Binder design against an ASCH domain protein

The site on this ASCH domain-containing protein from Acidithiobacillus ferrivorans posed a problem of mixed chemistry. Aromatic and aliphatic side chains, which favor burial, lay among acidic and polar groups, which need water or a hydrogen-bonding partner. A 66-residue helical minibinder had to accommodate both.

Target sequence: MKRDGTKVQQMPNNPELLTQTRKERPILFNSEMVNAILDGRKAVTRRIAKGIIPKSPAGKPGDILWVRETWMDLLGTGIDGDAVHRGRYAYGAECLPGSFSDEARKDFGLKWKPSIHMPREACRLRLKVTDVRLERLQDISAEEARAEGCPTASQKDPVGWYRSLWQSIHGHASWDADPSVWVIHFEVVR

Starting binder: SLYEFLVFVLLWPEKYRERNKKRIEKEISKMIDEIEKKLKKAEKRKDKKKAKKLKKMLKYARKLIQ

Modelled complex:
């Protein structure tokens, strides 16, 4: 199927002029994808379009996505029930497996909480939606795969990297299924 | 609290710790002195649970300033 606006339907992509209100929606990213966003490598994400009449999970251009990620509430982690400090939350993206911080975390018995449970007040990363399109998964270009967060080590074959990432999330058959996906472009705000 | 501050610094992004290294080392050195005082008190009171936690805190605080 031709994408909704196969190359950008520019009329629908003037978001600030097309809406009177802006909505904020949650979006989940794992720690590696959060780091890709923070590093400036990731400006687009793909989500399977579901249902007979698919609805964008990111709304429309101009809307805000607040990022939910692997997190921890540091409140009450002290000796004798110490009080909350400014900077109350820690994030898995900052404590990657095998790091000094991760080893310290383990030694203190501190456990990560999943992104789906992260409260709004722990959110540190917000994204402004700049474009939303419906495409087939395999129509992704090398440039778009790079913008999905392709690491430096994988730059020779970014589509191959993205296929592997997709399969790790959705299962080995999921790439060959070539599903329709919402392609959500964004930029980091604040 | 000493514990919350130490844990917070330990879980900070490595880049922030490096950017603020001298300031963090100064604060951690003060913390080490206070942890040592509290450890002596806990050992004198024979509070083994508190002493064990304070020793762990001391271990990581010292690693931060190495």
């Amino acid at each position: 199927m031709k994408r909704d606006g196969t190359k950008v339907q520019q009329m629908p992509n003037n978001p600030e002029l097309l809406t009177q209100t802006r909505k904020e929606r949650p979006i989940l990213f794992n720690s590696e994808m959060v780091n890709a966003i923070l590093d400036g490598r990731k400006a687009v994400t793909r989500r399977i379009a579901k249902g007979i009449i698919p609805k964008s999970p990111a709304g429309k251009p101009g809307d805000i996505l607040w990022v939910r990620e692997t997190w921890m509430d540091l409140l009450g982690t002290g000796i004798d029930g110490d009080a909350v400090h400014r900077g109350r939350y820690a994030y898995g993206a900052e404590c990657l497996p095998g790091s000094f911080s991760d080893e310290a975390r383990k030694d203190f018995g501190l456990k990560w909480k999943p992104s789906i449970h992260m409260p709004r007040e722990a959110c540190r990363l917000r994204l402004k939606v700049t474009d939303v399109r419906l495409e087939r998964l395999q129509d992704i270009s090398a440039e778009e795969a790079r913008a999905e967060g392709c690491p430096t080590a994988s730059q020779k074959d970014p589509v191959g990297w993205y296929r592997s990432l997709w399969q790790s999330i959705h299962g080995h058959a999921s790439w060959d299924a070539d599903p329709s996906v919402w392609v959500i472009h964004f930029e980091v705000v604040r | 609290s000493l514990y919350e501050f130490l844990v917070f610094v330990l879980l900070w992004p490595e880049k922030y710790r490096e950017r603020n290294k001298k300031r963090i080392e100064k604060e951690i050195s003060k913390m080490i002195d206070e942890i040592e005082k509290k450890l002596k008190k806990a050992e004198k009171r024979k509070d083994k649970k508190k002493a064990k936690k304070l020793k762990k805190m001391l271990k990581y605080a010292r690693k931060l300033i190495q």

All structures and binding effects here were model predictions, and experiments might show otherwise. Each round altered the reference, meaning the best design so far, and every change was made in the binder.

Round 1. V7I enlarged a first-helix valine that touched target L110. Versus the starting design, it was predicted to bind about equally well. Isoleucine reached target F108 as well as L110, but the added contact brought no clear benefit, and the change was not kept.

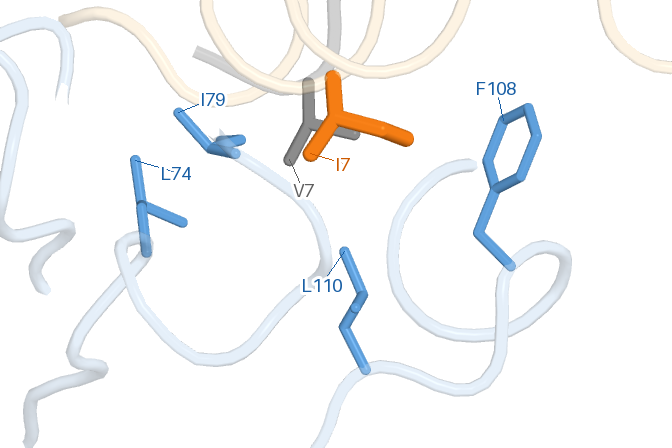
V7I near target L74, I79, F108 and L110, with the old side chain gray, the new one orange and target residues blue. In every panel, a dashed line is a polar contact in that particular model; the text follows the consensus of the predictions, so the two can differ.

Round 2. F5K and F8L replaced two first-helix phenylalanines. F5 had no lasting target contact, while F8 lay against target L74 and G87. When both changes were made, predicted binding stayed about level. K5 grazed target G78, and L8 met L74 and G78, suggesting that neither ring was essential. The reference stood.

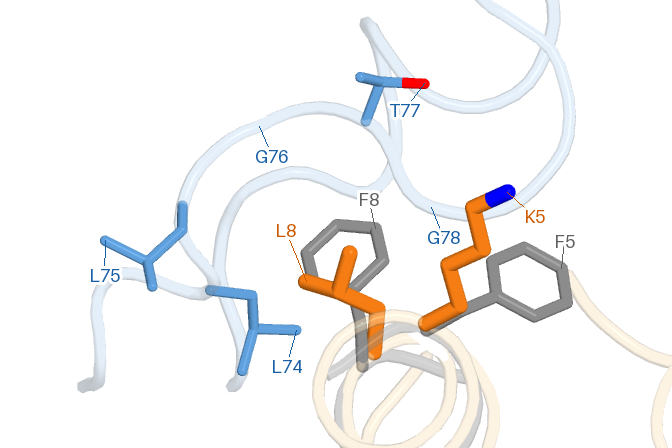
F5K and F8L near target L74, T77 and G78, with the old binder overlaid on the new pose.

Round 3. L10I and L11M were tried together. L10 touched target F100, A104 and F108 and made a backbone hydrogen bond to S101, while L11 touched target M72, L74, A90 and S101. With this pair, the binder was predicted to hold the target more firmly. I10 kept the same partners, and M11 retained L74 and A90 while trading M72 and S101 for R105 and W112. Methionine's flexible reach may have helped, though neither change was tested alone. This became the reference.

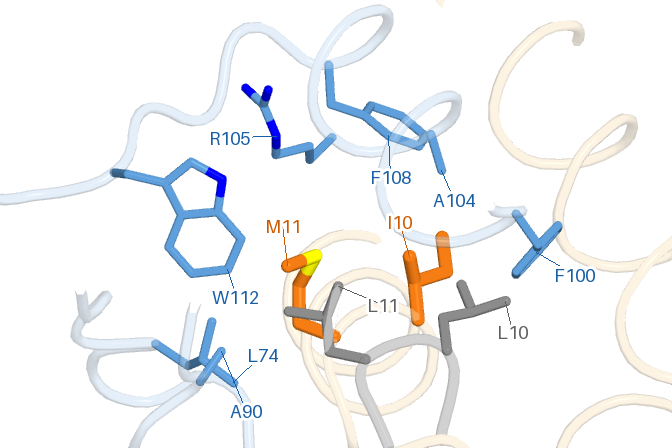
L10I and L11M among target L74, A90, F100, A104, R105, F108 and W112.

Round 4. Y60F removed the hydroxyl from a third-helix tyrosine that rested on target F100, A104, D107 and F108 and hydrogen-bonded to D107. Versus the reference, modelled binding was far worse. The ring kept its nonpolar partners but lost D107, and binder K59 lost its salt bridge to that aspartate too. The hydroxyl probably secured the polar edge of this patch. Tyrosine stayed.

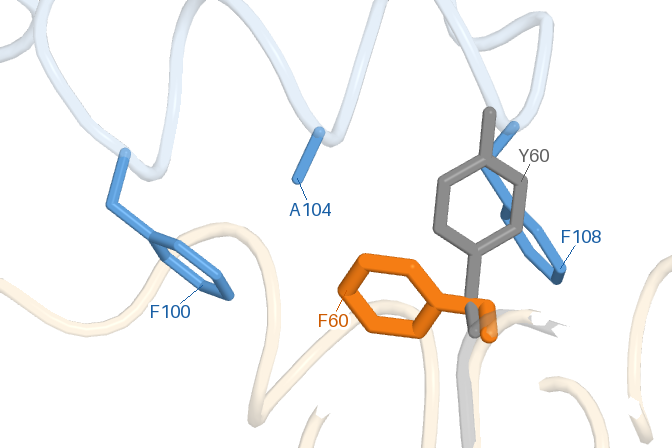
Y60F beside target F100, A104 and F108, with the old binder overlaid on the new pose.

Round 5. M11F put a ring where methionine touched target L74, A90, R105 and W112. With this change made, the binder was expected to bind about as well. F11 gave up W112 and added target M72, C95, S101 and L110, but binder I10 lost its backbone hydrogen bond and K56 its salt bridge to target D107. Gains and losses may have cancelled, and M11 remained.

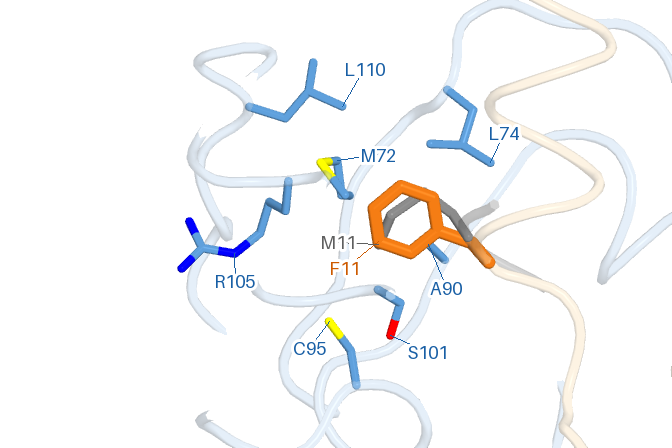
M11F among target M72, L74, A90, C95, S101, R105 and L110.

Round 6. F5L shrank a residue that, in this reference, leaned on target I79. With leucine, the computed hold was about as firm. L5 had no persistent contact, so the I79 interaction seemed dispensable. The change was not adopted.

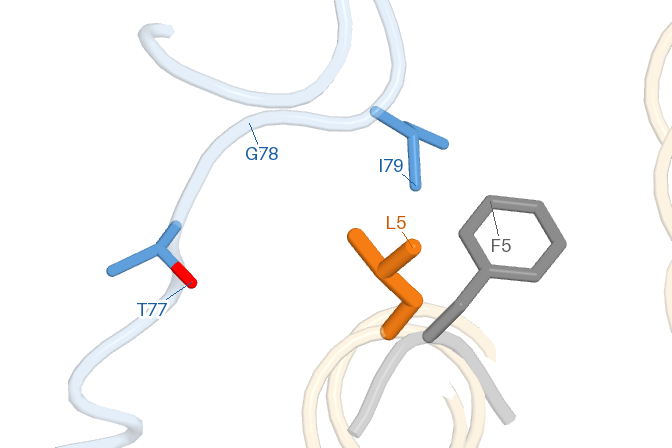
F5L near target T77, G78 and I79.

Round 7. V7I was tried again, now alongside I10 and M11, with the valine still touching target L110. Versus the reference, it was predicted to bind better. I7 contacted target T77, F108 and L110. The different result from round 1 suggested that the value of an extra methyl group depended on how its neighbors were seated. I7 was carried forward.

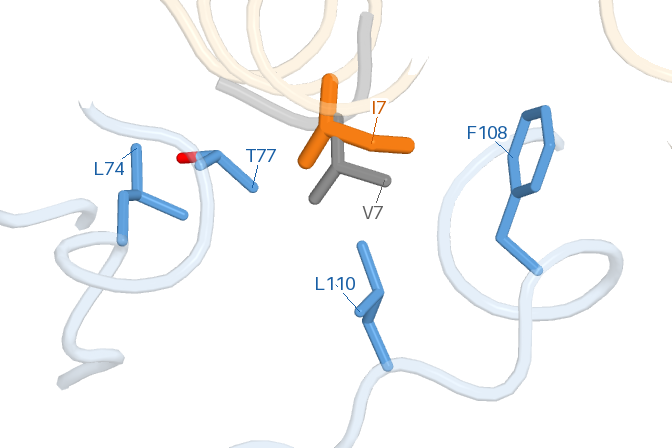
V7I near target L74, T77, F108 and L110.

Round 8. F5W and L64Y enlarged residues that touched target I79 and F100, respectively. When both were made, predicted binding fell sharply. W5 found no stable partner, Y64 stayed on F100, and binder K56 lost its salt bridge to target D107. That bridge had also gone in round 5 without a net cost, so the contacts did not fully explain the drop. Both changes were discarded.

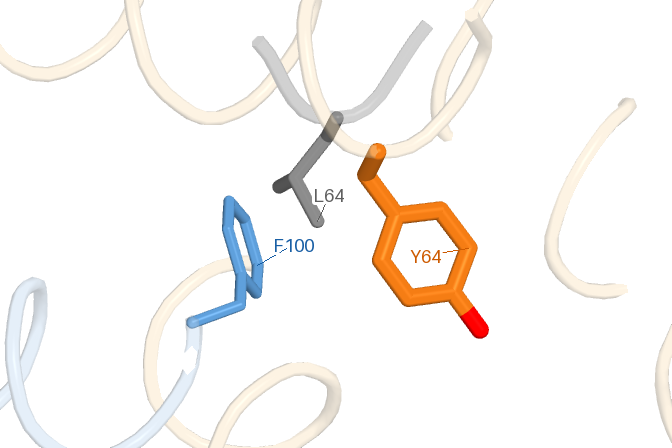
L64Y beside target F100.

Round 9. Y3H and F8V reduced two first-helix aromatics, which lay against target F108 and G87, respectively. With the pair, the modelled hold was about as firm. H3 hydrogen-bonded to the backbone of target T77, and V8 touched L74. These new contacts may have offset the old ones, and the reference stood.

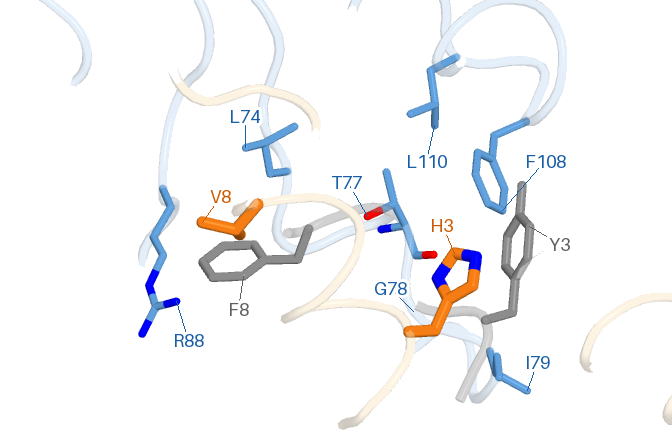
Y3H and F8V near target L74, T77, F108 and L110.

Round 10. L6E put a charge on a first-helix position that only brushed target F108. Versus the reference, predicted binding was much worse. The binder shifted, leaving E6 at the fringe of target G78 and I79, and binder Y3, I7 and F8 lost their contacts with target F108, L110 and G87. A carboxylate was probably costly to bury so near the hydrophobic interface. L6 was retained.

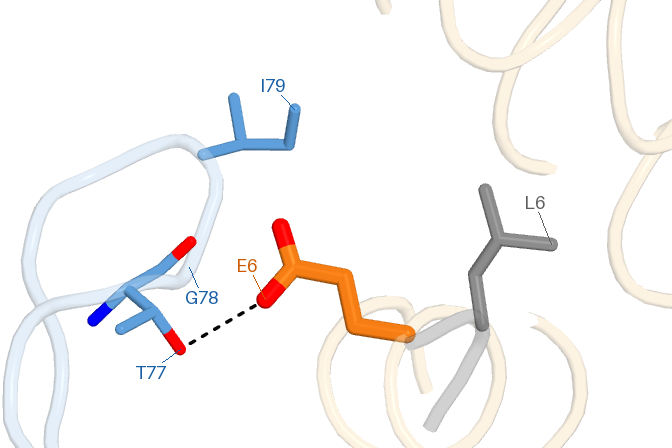
L6E near target T77, G78 and I79, with the old binder overlaid on the new pose.

Round 11. E4S and R17T shortened two polar residues. E4 lay along target G76 and T77, and R17, in the second helix, hydrogen-bonded to target S101. Once both were made, the binder was expected to bind far worse. It took a different pose, in which neither new residue held a contact. Lost reach at either position could have been responsible, and the pair was dropped.

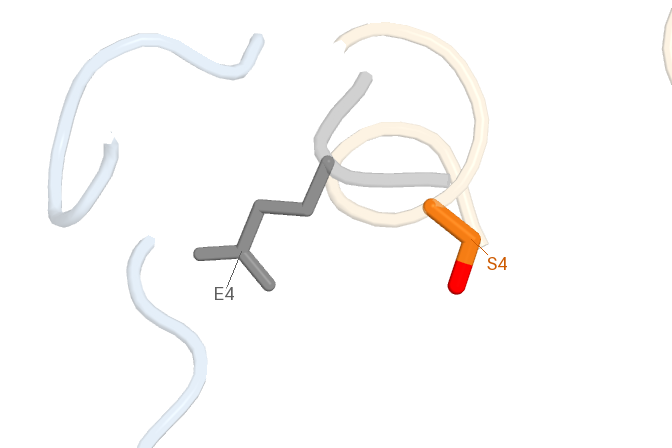
E4S, with the old binder overlaid on the new pose and no target residue close enough to draw.

Round 12. E4R reversed the charge beside target G76 and T77, and W12Q replaced a loop tryptophan that skimmed target S101. With these, the binder was predicted to hold the target more firmly. R4 lay against target L75 and T77, Q12 lightly touched L74 and S101, and binder R23 gained a salt bridge to target D80. Added positive charge may have suited this acid-bearing site, but the two changes' shares could not be separated. Both entered the reference.

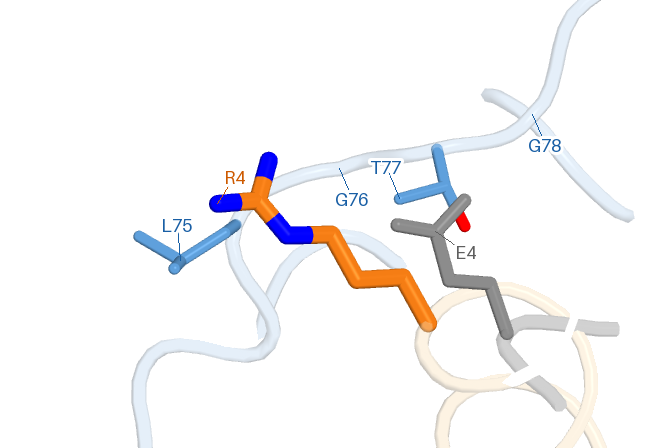
E4R beside target L75, G76, T77 and G78.

Round 13. Y3R replaced the ring resting on target F108. Versus the reference, computed binding was about equal. R3 made only glancing contact with F108 and L110, and the salt bridges from binder R23 and K56 disappeared. As in round 9, tyrosine seemed optional here, though it was kept.

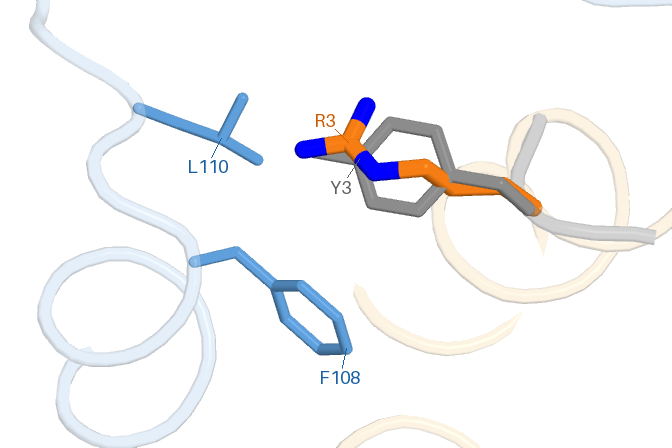
Y3R near target F108 and L110.

Round 14. M11R introduced a charge where methionine now sat among target M72, L74, A90, R105 and W112. With that change made, predicted binding was far worse, and the binder could not be placed reliably. Burying arginine in a largely nonpolar pocket, close to the target's own R105, was the likely problem. M11 stayed.

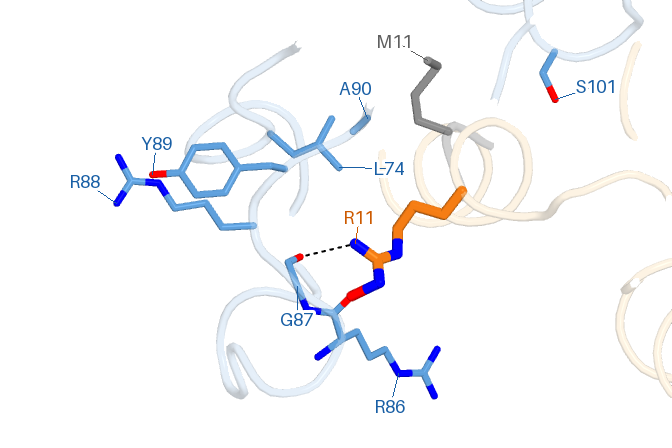
M11R near target L74, R86, G87, A90 and S101.

Round 15. M31L altered a second-helix residue with no regular target contact. With leucine, the predicted hold was essentially unchanged. L31 also stayed clear of the target, and the bridge from binder R23 to target D80 lapsed without evident cost. The reference stood.

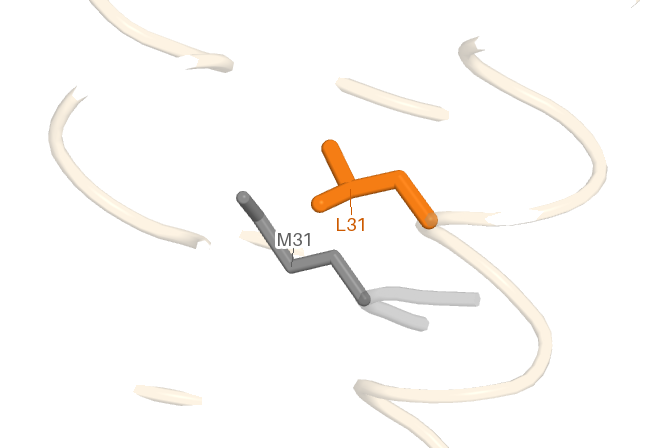
M31L, with no target residue close enough to draw.

Round 16. R23I replaced the second-helix arginine that paired with target D80. Versus the reference, it was modelled to bind about equally well. I23 touched target I79 instead. Either this compensated or the salt bridge had been worth little, and the change was not kept.

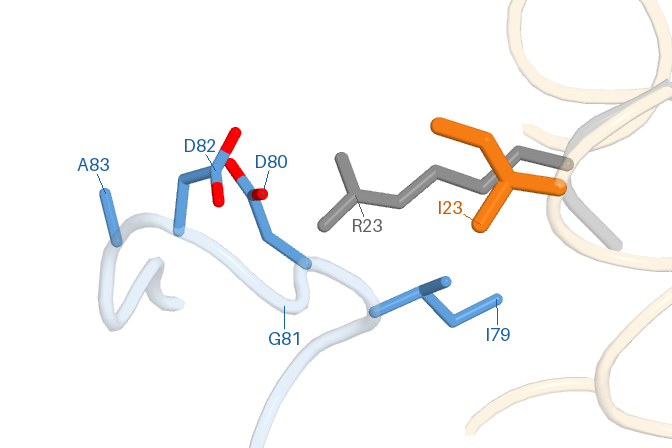
R23I near target I79, D80 and D82.

Round 17. M11A cut back the side chain among target M72, L74, A90, R105 and W112, while P13M replaced a loop proline touching target E94. When both were made, predicted binding dropped steeply, and no dependable pose emerged. An emptied pocket was a plausible cause, as was a loop loosened by losing proline. Neither change was retained.

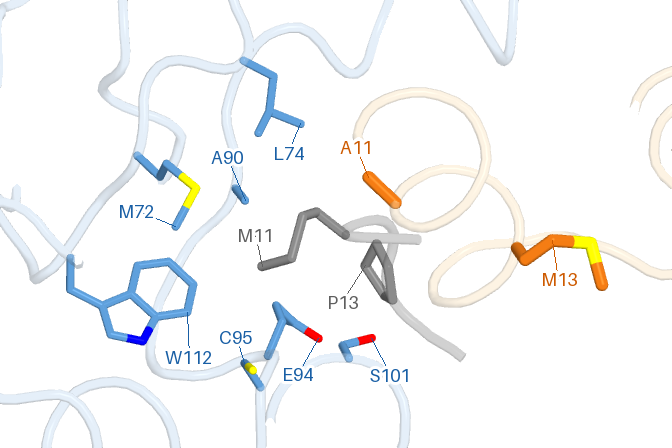
M11A and P13M near target M72, L74, A90, E94 and W112, with the variant overlaid on the earlier design's pose.

Round 18. E27Q neutralized a second-helix glutamate that had no sustained target contact. With glutamine, the expected hold was about as firm. Q27 likewise found no partner, which probably explained the small effect. Binder R4 picked up target G78, R23 again lost target D80, and the reference stood.

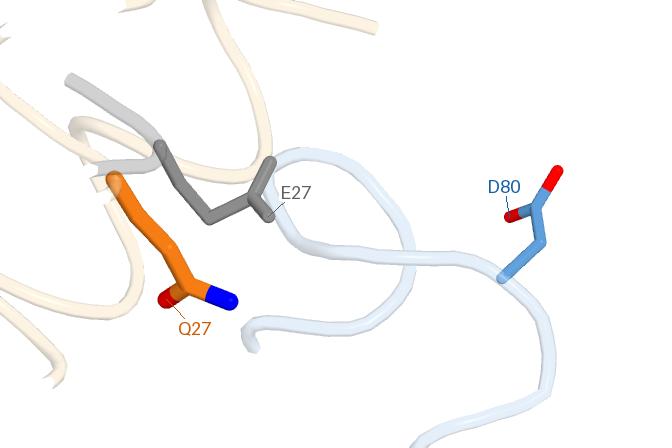
E27Q near target D80.

The best design overall came from round 12 and carried E4R, V7I, L10I, L11M and W12Q. It was predicted to bind far better than the start, with a confidently modelled interface.

Final binder: SLYRFLIFVIMQPEKYRERNKKRIEKEISKMIDEIEKKLKKAEKRKDKKKAKKLKKMLKYARKLIQ

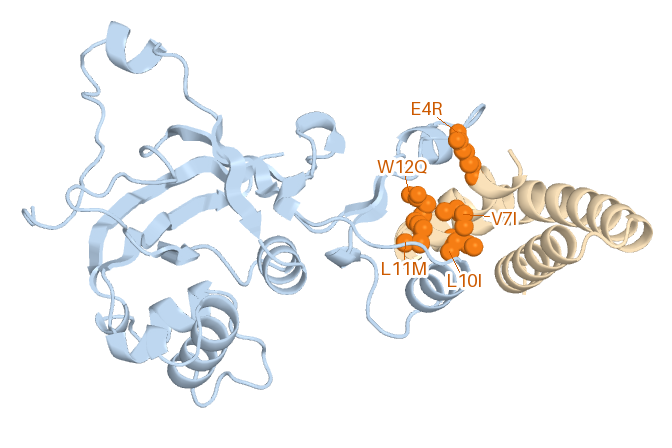
The final complex, with the target pale blue, the binder pale orange and the side chains that differ from the start as orange spheres.

The predictions favored a hydrophobic first-helix face backed by polar contacts from the third helix. Binder position 11 suited a sizeable nonpolar side chain in the pocket around target L74 and A90, with phenylalanine matching methionine. Isoleucine at 7 covered target F108 and L110, helping once I10 and M11 were present, and I10 sat on target F100 and A104. Position 60 called for tyrosine, with its ring on the target's F100, A104 and F108 and its hydroxyl on D107, supported by binder K56 and K59. Long polar residues at 4 and 17 were favored, though only paired changes tested them. Positions 3, 5, 8, 23, 27 and 31 accepted at least some substitutions.

The predictions argued against arginine at 11, glutamate at 6 and removal of the Y60 hydroxyl. They also disfavored the pairs F5W with L64Y, E4S with R17T, and M11A with P13M, without showing which member of each did the damage.